The target is a bacterial MbtH domain-containing protein, from a family of small partners of nonribosomal peptide synthetases. The binding site spans strands, helices and loops, mixing aromatic and aliphatic side chains with charged ones.

Target sequence: MSWGDETTVFDVVINHEEQYSIWPSYKPIPEGWRAVGRQGPKAECLAYIDEVWTDMRPLSLRRAMEAREAGGDAPAAQ

Starting nanobody: QVQLAESGGGLVQPGGSLRLSCSASGGIFIFFRGGWYRQAPGKQRELVASIVGLLIELTNYADSVKGRFTISRDNVEKRVYLEMNNLKPEDTAVYYCNAKAGRDSYWGQGTQVTVSS

Numbering runs sequentially along each chain, not by an antibody scheme. All structures and binding effects here come from computational prediction, not experiment. Each round makes two binder substitutions in the baseline, the best design so far.

## Round 1

CDR1's Ile28 contacts target Arg57 and Leu61, and CDR3's Ala101 contacts target Met56. What do Ile28→Asp and Ala101→Phe do?

Prediction: The variant ranks higher and becomes the baseline. Asp28 keeps both neighbours, while Phe101 covers target Trp53 through Met56. Binder Phe29 gains target Met56 and binder Leu54 gains Trp53, though Lys100 loses its salt bridge to target Asp50. The ring's wider coverage probably helps, as may an acid near Arg57.

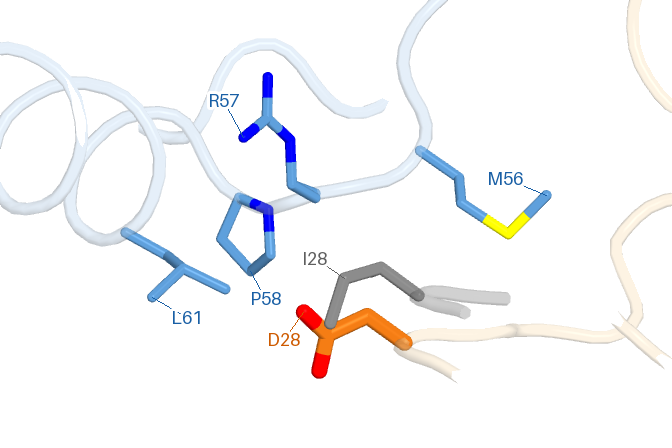
Ile28→Asp beside target Met56, Arg57, Pro58 and Leu61, with the old side chain gray, the new one orange and target residues blue. Each close-up shows one of several predicted models, with close polar atoms joined by dashes; the text follows the consensus of the predictions, so the two can differ.

## Round 2

In CDR1, Phe29 rests on target Met56, while Arg33 touches target Leu46 and forms a salt bridge with Asp50. How do Phe29→Met and Arg33→His fare?

Prediction: They rank lower. Met29 keeps Met56, but His33 makes no lasting contact, and binder Leu54 leaves target Trp53. Shorter and mostly neutral, histidine is probably a poor partner for Asp50.

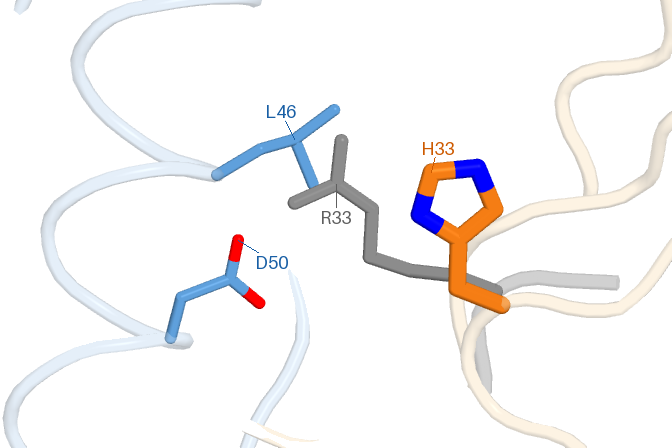
Arg33→His near target Leu46 and Asp50.

## Round 3

Phe29 touches target Met56, and Phe101 spans target Trp53 through Met56. What follows from Phe29→Ser and Phe101→Asp?

Prediction: The pair is predicted to diminish binding. Ser29 loses steady contact, Asp101 retains only Met56, and binder Leu54 loses Trp53. Small polar groups likely cannot replace the rings' hydrophobic surface.

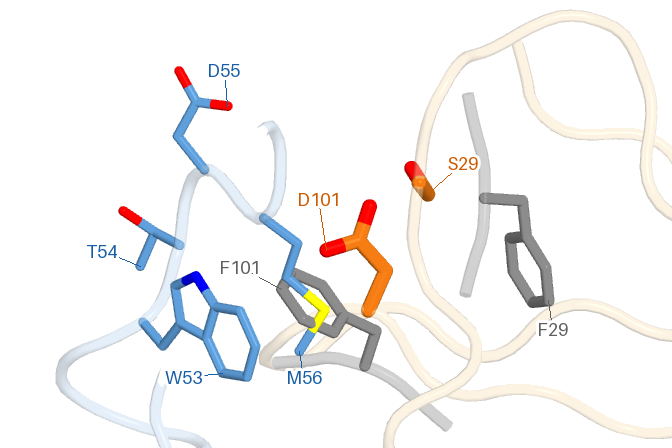
Phe101→Asp and Phe29→Ser beside target Trp53, Thr54, Asp55 and Met56.

## Round 4

Arg33 pairs with target Asp50 and, like CDR2's Val52, touches target Leu46. What happens with Arg33→Asn and Val52→Ser?

Prediction: This design ranks lower. Asn33 disengages and Ser52 only grazes Leu46. Binder Ile56 and Leu58 pick up target Trp3, apparently too little to offset the lost charge pair and nonpolar packing.

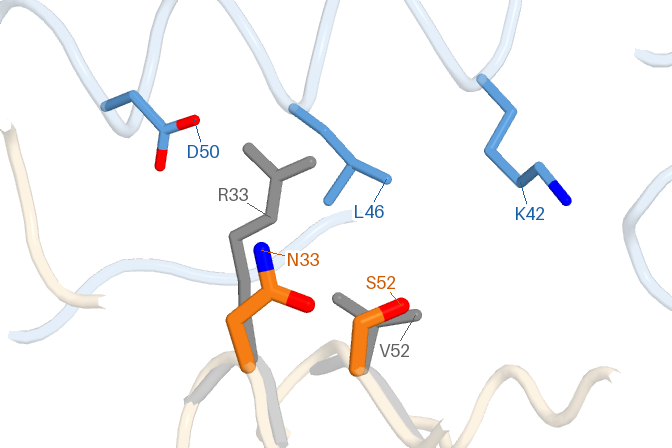
Arg33→Asn and Val52→Ser near target Lys42, Leu46 and Asp50.

## Round 5

CDR2's Leu54 touches target Gln19 and Trp53 and hydrogen-bonds through its backbone to Ser21. Phe101 covers target Trp53 through Met56. Where do Leu54→Ala and Phe101→Val rank?

Prediction: Far lower. Ala54 keeps just the hydrogen bond, Val101 keeps just Met56, and binder Phe29 loses Met56. Although Lys100 regains its salt bridge, shrinking both side chains probably leaves Trp53 poorly covered.

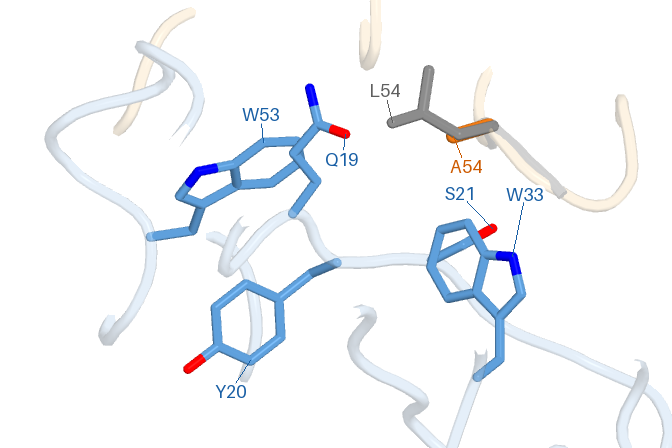
Leu54→Ala among target Gln19, Tyr20, Ser21, Trp33 and Trp53.

## Round 6

CDR1's Ile30 lies against target Trp53 and Met56, while CDR3's Gly102 skims target Asp50 and Trp53. What is the effect of Ile30→Leu and Gly102→Ile?

Prediction: The model expects diminished binding. Ile102 packs against Trp53 and Thr54, but Leu30 only brushes Gln19, Trp53 and Met56. Leucine's different branching may fit less snugly, or the loop may need glycine's flexibility.

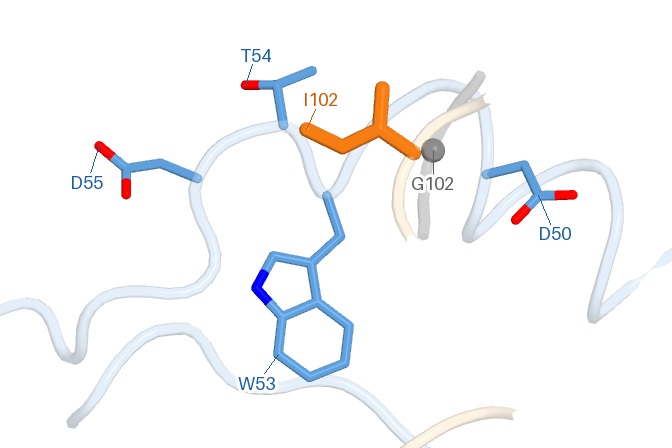
Gly102→Ile beside target Asp50, Trp53, Thr54 and Asp55.

## Round 7

In CDR2, Leu55 sits against target Trp23, Pro30 and Trp33, with a backbone hydrogen bond to Ser21. Ile56 touches target Ile22, Trp23 and Pro24. How do Leu55→Arg and Ile56→Phe compare with the baseline?

Prediction: They rank far lower, and the model cannot place the binder reliably. A charge among nonpolar rings, extra bulk next door, or both could be responsible.

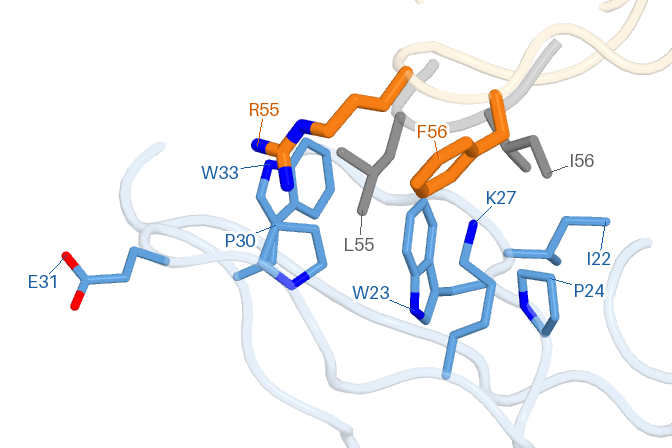
Ile56→Phe and Leu55→Arg laid onto the baseline's pose, near target Ile22, Trp23, Pro24, Pro30 and Trp33.

## Round 8

Gly102 lightly touches target Asp50 and Trp53, and its CDR3 neighbour Arg103 has no regular partner. What comes of Gly102→Leu and Arg103→Lys?

Prediction: The result ranks lower. Leu102 meets target Thr54 and Lys103 forms a salt bridge with Glu51, but binder Phe101 loses Thr54 and Leu54 loses Trp53. The new contacts seem to displace more useful ones.

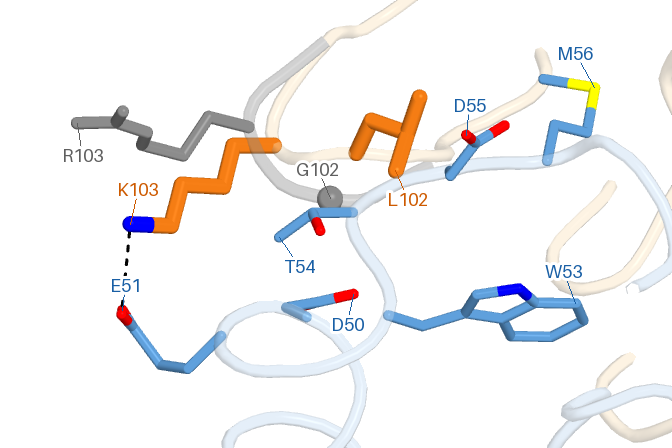
Gly102→Leu and Arg103→Lys along target Asp50, Glu51 and Trp53 through Met56.

## Round 9

CDR1's Phe32 contacts target Ser21, Leu46, Ile49 and Trp53. Leu55 bonds to target Ser21 and nestles among Trp23, Pro30 and Trp33. What do Phe32→Val and Leu55→Tyr bring?

Prediction: Binding is predicted to diminish sharply, with no dependable binding geometry. Valine may leave a gap against the helix, while tyrosine may overfill leucine's space.

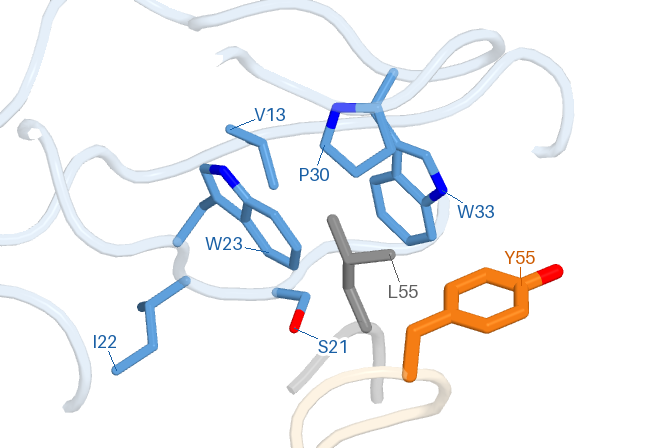
Leu55→Tyr among target Val13, Ser21, Ile22, Trp23, Pro30 and Trp33.

## Round 10

Leu55 contacts target Ser21, Trp23, Pro30 and Trp33, whereas CDR3's Tyr106 just brushes target Met56. How do Leu55→Phe and Tyr106→Val perform?

Prediction: The variant ranks far lower, and its placement is uncertain. Phenylalanine is nonpolar, so shape may matter at 55, though Tyr106 could also support its own loop.

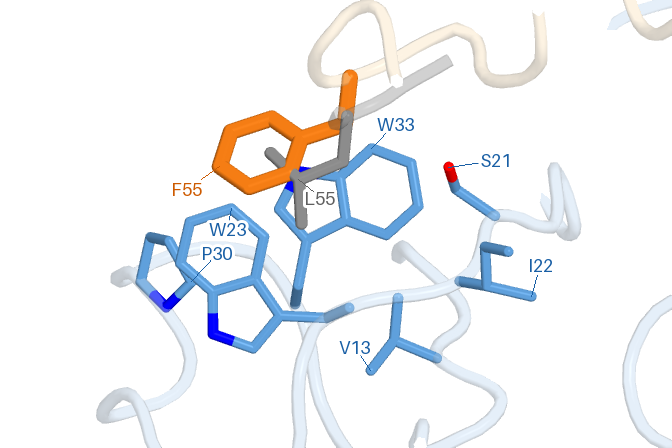
Leu55→Phe among target Val13, Ser21, Ile22, Trp23, Pro30 and Trp33.

## Round 11

Phe29 leans on target Met56, and Val52 on target Leu46. What changes with Phe29→Leu and Val52→Lys?

Prediction: These substitutions rank lower. Leu29 holds Met56, but Lys52 scarcely meets Leu46. Binder Leu54 and Leu58 lose target Trp53 and Phe10, respectively. A long, charged side chain may unsettle CDR2 against this nonpolar surface.

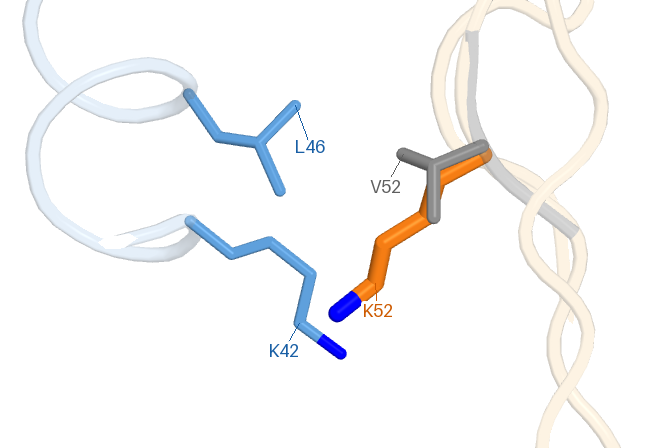
Val52→Lys near target Lys42 and Leu46.

## Round 12

Phe29 touches target Met56, and CDR2's Leu58 touches target Phe10, Ile22 and Lys42. What about Phe29→Leu with Leu58→Ile?

Prediction: Binding is expected to diminish. Ile58 keeps its partners and, with Ile56, gains target Trp3, while Lys100 regains its salt bridge. Leu29's contact with Met56 fades and binder Leu54 loses Trp53. These mixed changes do not clearly explain the outcome.

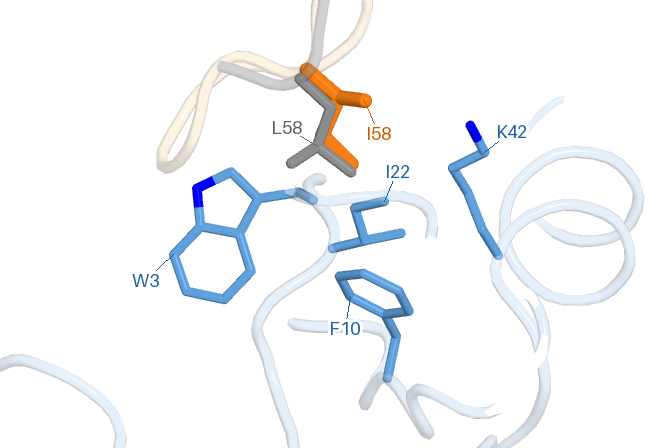
Leu58→Ile beside target Trp3, Phe10, Ile22 and Lys42.

## Round 13

Asp28 contacts target Arg57 and Leu61, and Arg33 contacts target Leu46 and pairs with Asp50. Where do Asp28→Trp and Arg33→Lys lead?

Prediction: They are predicted to boost binding, and this design becomes the baseline. Trp28 spreads over target Met56, Arg57, Pro58 and Leu61. Lys33 gives up Leu46 but preserves the salt bridge. The broad indole ring plausibly drives the gain, though neither substitution is tested alone.

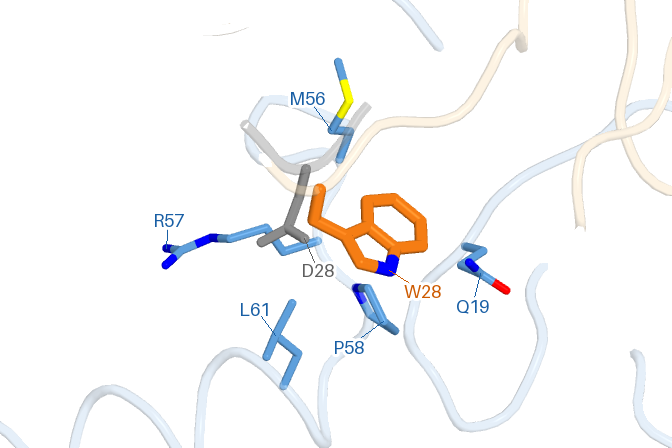
Asp28→Trp with target Gln19, Met56, Arg57, Pro58 and Leu61.

## Round 14

Phe29 and Ile30 both rest on target Met56. What results from Phe29→Ser and Ile30→Ser?

Prediction: The pair ranks lower. Ser29 hardly reaches Met56, and Ser30 has no stable contact. Binder Val2 now touches Met56, but probably cannot replace the lost hydrophobic cover.

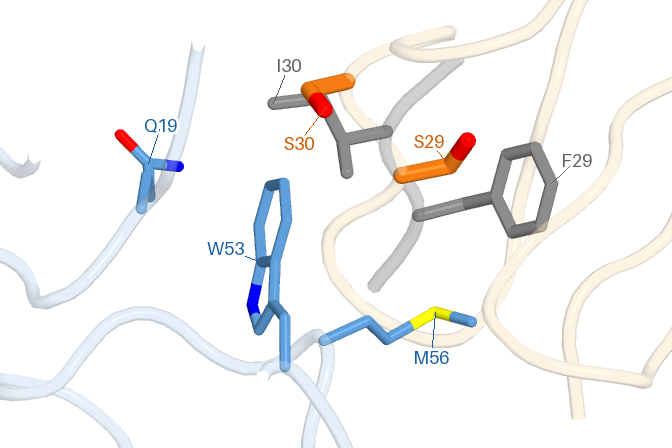
Phe29→Ser and Ile30→Ser near target Gln19, Trp53 and Met56.

## Round 15

Ile56 lies along target Ile22, Trp23 and Pro24, and Gly102 grazes target Asp50. How do Ile56→Leu and Gly102→Glu rank?

Prediction: Lower than the baseline. Leu56 loses Ile22. Glu102 contacts target Thr54 through Met56 and hydrogen-bonds to Met56's backbone, but sits near the like-charged Asp55. Binder Phe101 loses Trp53 and Thr54, and Phe29 loses Met56. Repulsion and displaced packing may outweigh the new bond.

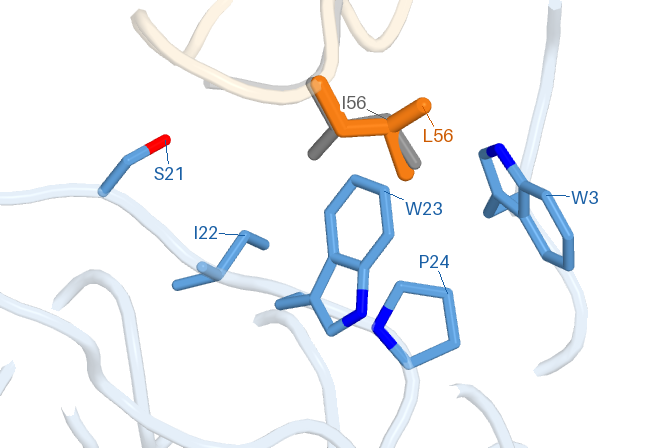
Ile56→Leu beside target Trp3 and Ser21 through Pro24.

## Round 16

Val52 meets target Leu46, and Leu58 meets target Phe10 and Lys42. What do Val52→Met and Leu58→Val do?

Prediction: The model expects greatly diminished binding. Met52 keeps Leu46, Val58 trades Phe10 for Leu46, and binder Phe101 loses target Asp55. Valine may be too short to reach Phe10, but the contacts do not fully explain so large a drop.

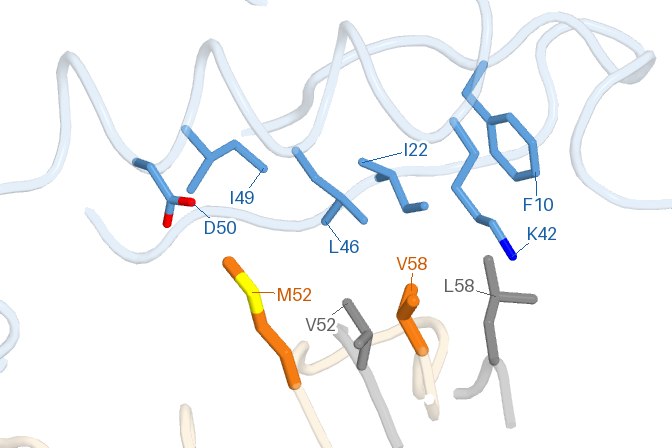
Leu58→Val and Val52→Met near target Phe10, Ile22, Lys42, Leu46, Ile49 and Asp50.

## Round 17

Ile56 contacts target Ile22 through Pro24, and Phe101 contacts target Trp53 through Met56. What follows Ile56→Leu and Phe101→Ile?

Prediction: This variant ranks far lower. Leu56 swaps Ile22 for Trp3, and Ile101 retains only Met56, which binder Phe32 gains and Phe29 loses. Like aspartate and valine, isoleucine seems to lack the ring's reach.

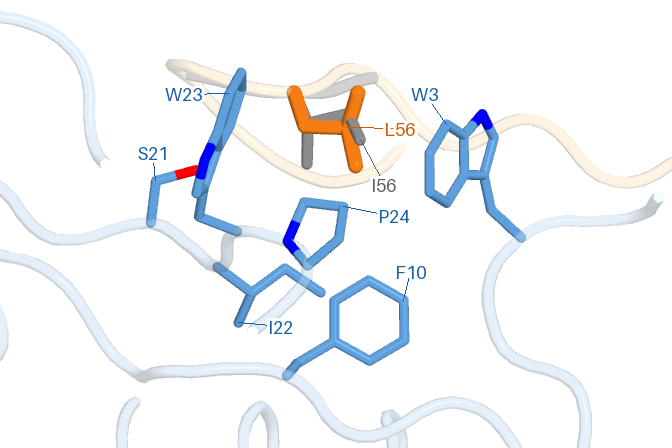
Ile56→Leu beside target Trp3, Phe10 and Ser21 through Pro24.

## Round 18

Val52 touches target Leu46, while Leu55 bonds to target Ser21 and contacts Trp23, Pro30 and Trp33. How do Val52→Ile and Leu55→Lys fare?

Prediction: They rank far lower, and no trustworthy complex emerges. Isoleucine is a modest change, so the likelier cause is lysine's charge and length in a compact hydrophobic pocket.

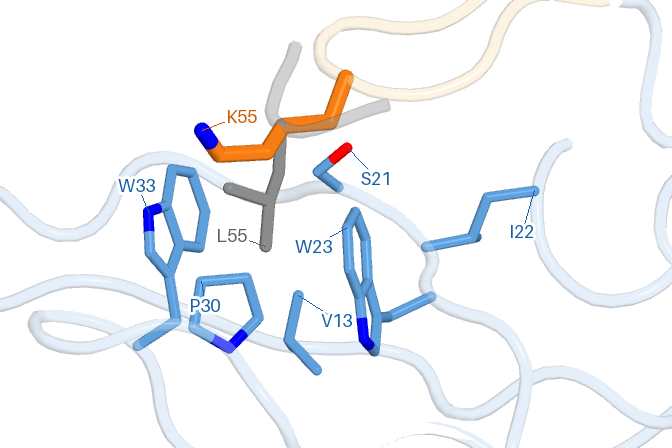
Leu55→Lys among target Val13, Ser21, Ile22, Trp23, Pro30 and Trp33.

## Round 19

Leu54 bonds to target Ser21 and touches Trp33 and Trp53, and Leu58 touches target Phe10 and Lys42. What happens with Leu54→Asp and Leu58→Pro?

Prediction: Binding is predicted to diminish steeply, and the binder's position is unresolved. Aspartate would bring a charge near two tryptophans, and proline could distort CDR2's backbone.

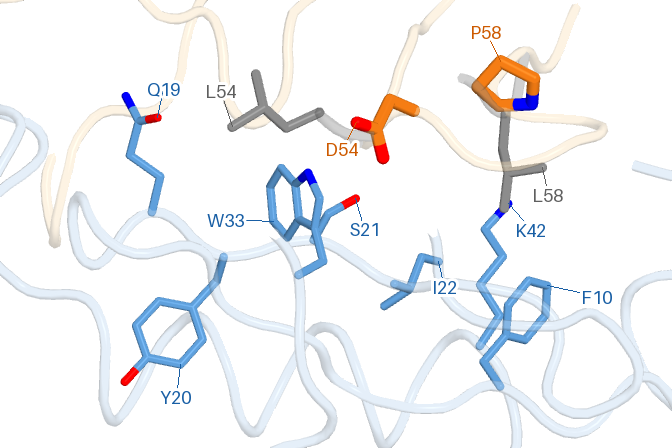
Leu58→Pro and Leu54→Asp laid onto the baseline's pose, near target Phe10, Gln19 through Ile22, Trp33 and Lys42.

## What the predictions favor

The best design comes from round 13 and carries Ile28→Trp, Arg33→Lys and Ala101→Phe. It ranks far higher than the start, with a moderately confident predicted interface.

Final nanobody: QVQLAESGGGLVQPGGSLRLSCSASGGWFIFFKGGWYRQAPGKQRELVASIVGLLIELTNYADSVKGRFTISRDNVEKRVYLEMNNLKPEDTAVYYCNAKFGRDSYWGQGTQVTVSS

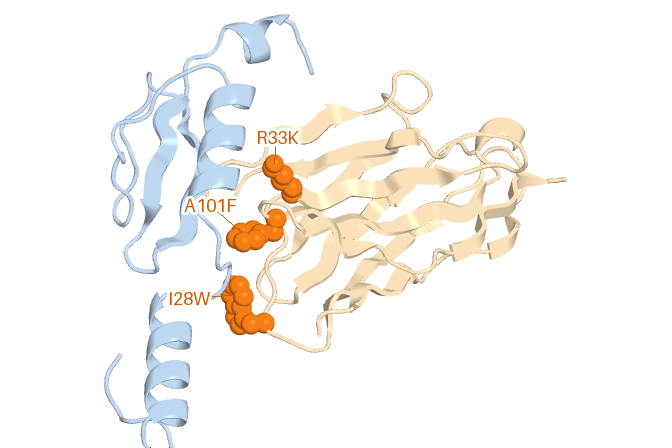
The final complex, with the target pale blue, the binder pale orange and side chains that differ from the start as orange spheres.

Because substitutions come in pairs, single-position preferences are inferences. The predictions favor broad aromatics at binder positions 28 and 101, covering the target's Trp53 to Pro58 stretch and Leu61, with Phe29 and Ile30 adding cover on Met56. Along the target's helix, they favor Phe32 and Val52 against Leu46, and a long cation at 33 for Asp50.

CDR2 appears to need closely fitted aliphatic side chains: Leu54 against target Trp33 and Trp53, Leu55 among Trp23, Pro30 and Trp33, Ile56 along Ile22 through Pro24, and Leu58 on Phe10. Leu54 and Leu55 also make backbone hydrogen bonds to target Ser21.

The predictions disfavor rings or positive charges at 55, smaller side chains at 101, polar replacements at hydrophobic contacts, and bulk in place of Gly102, even when it adds contacts.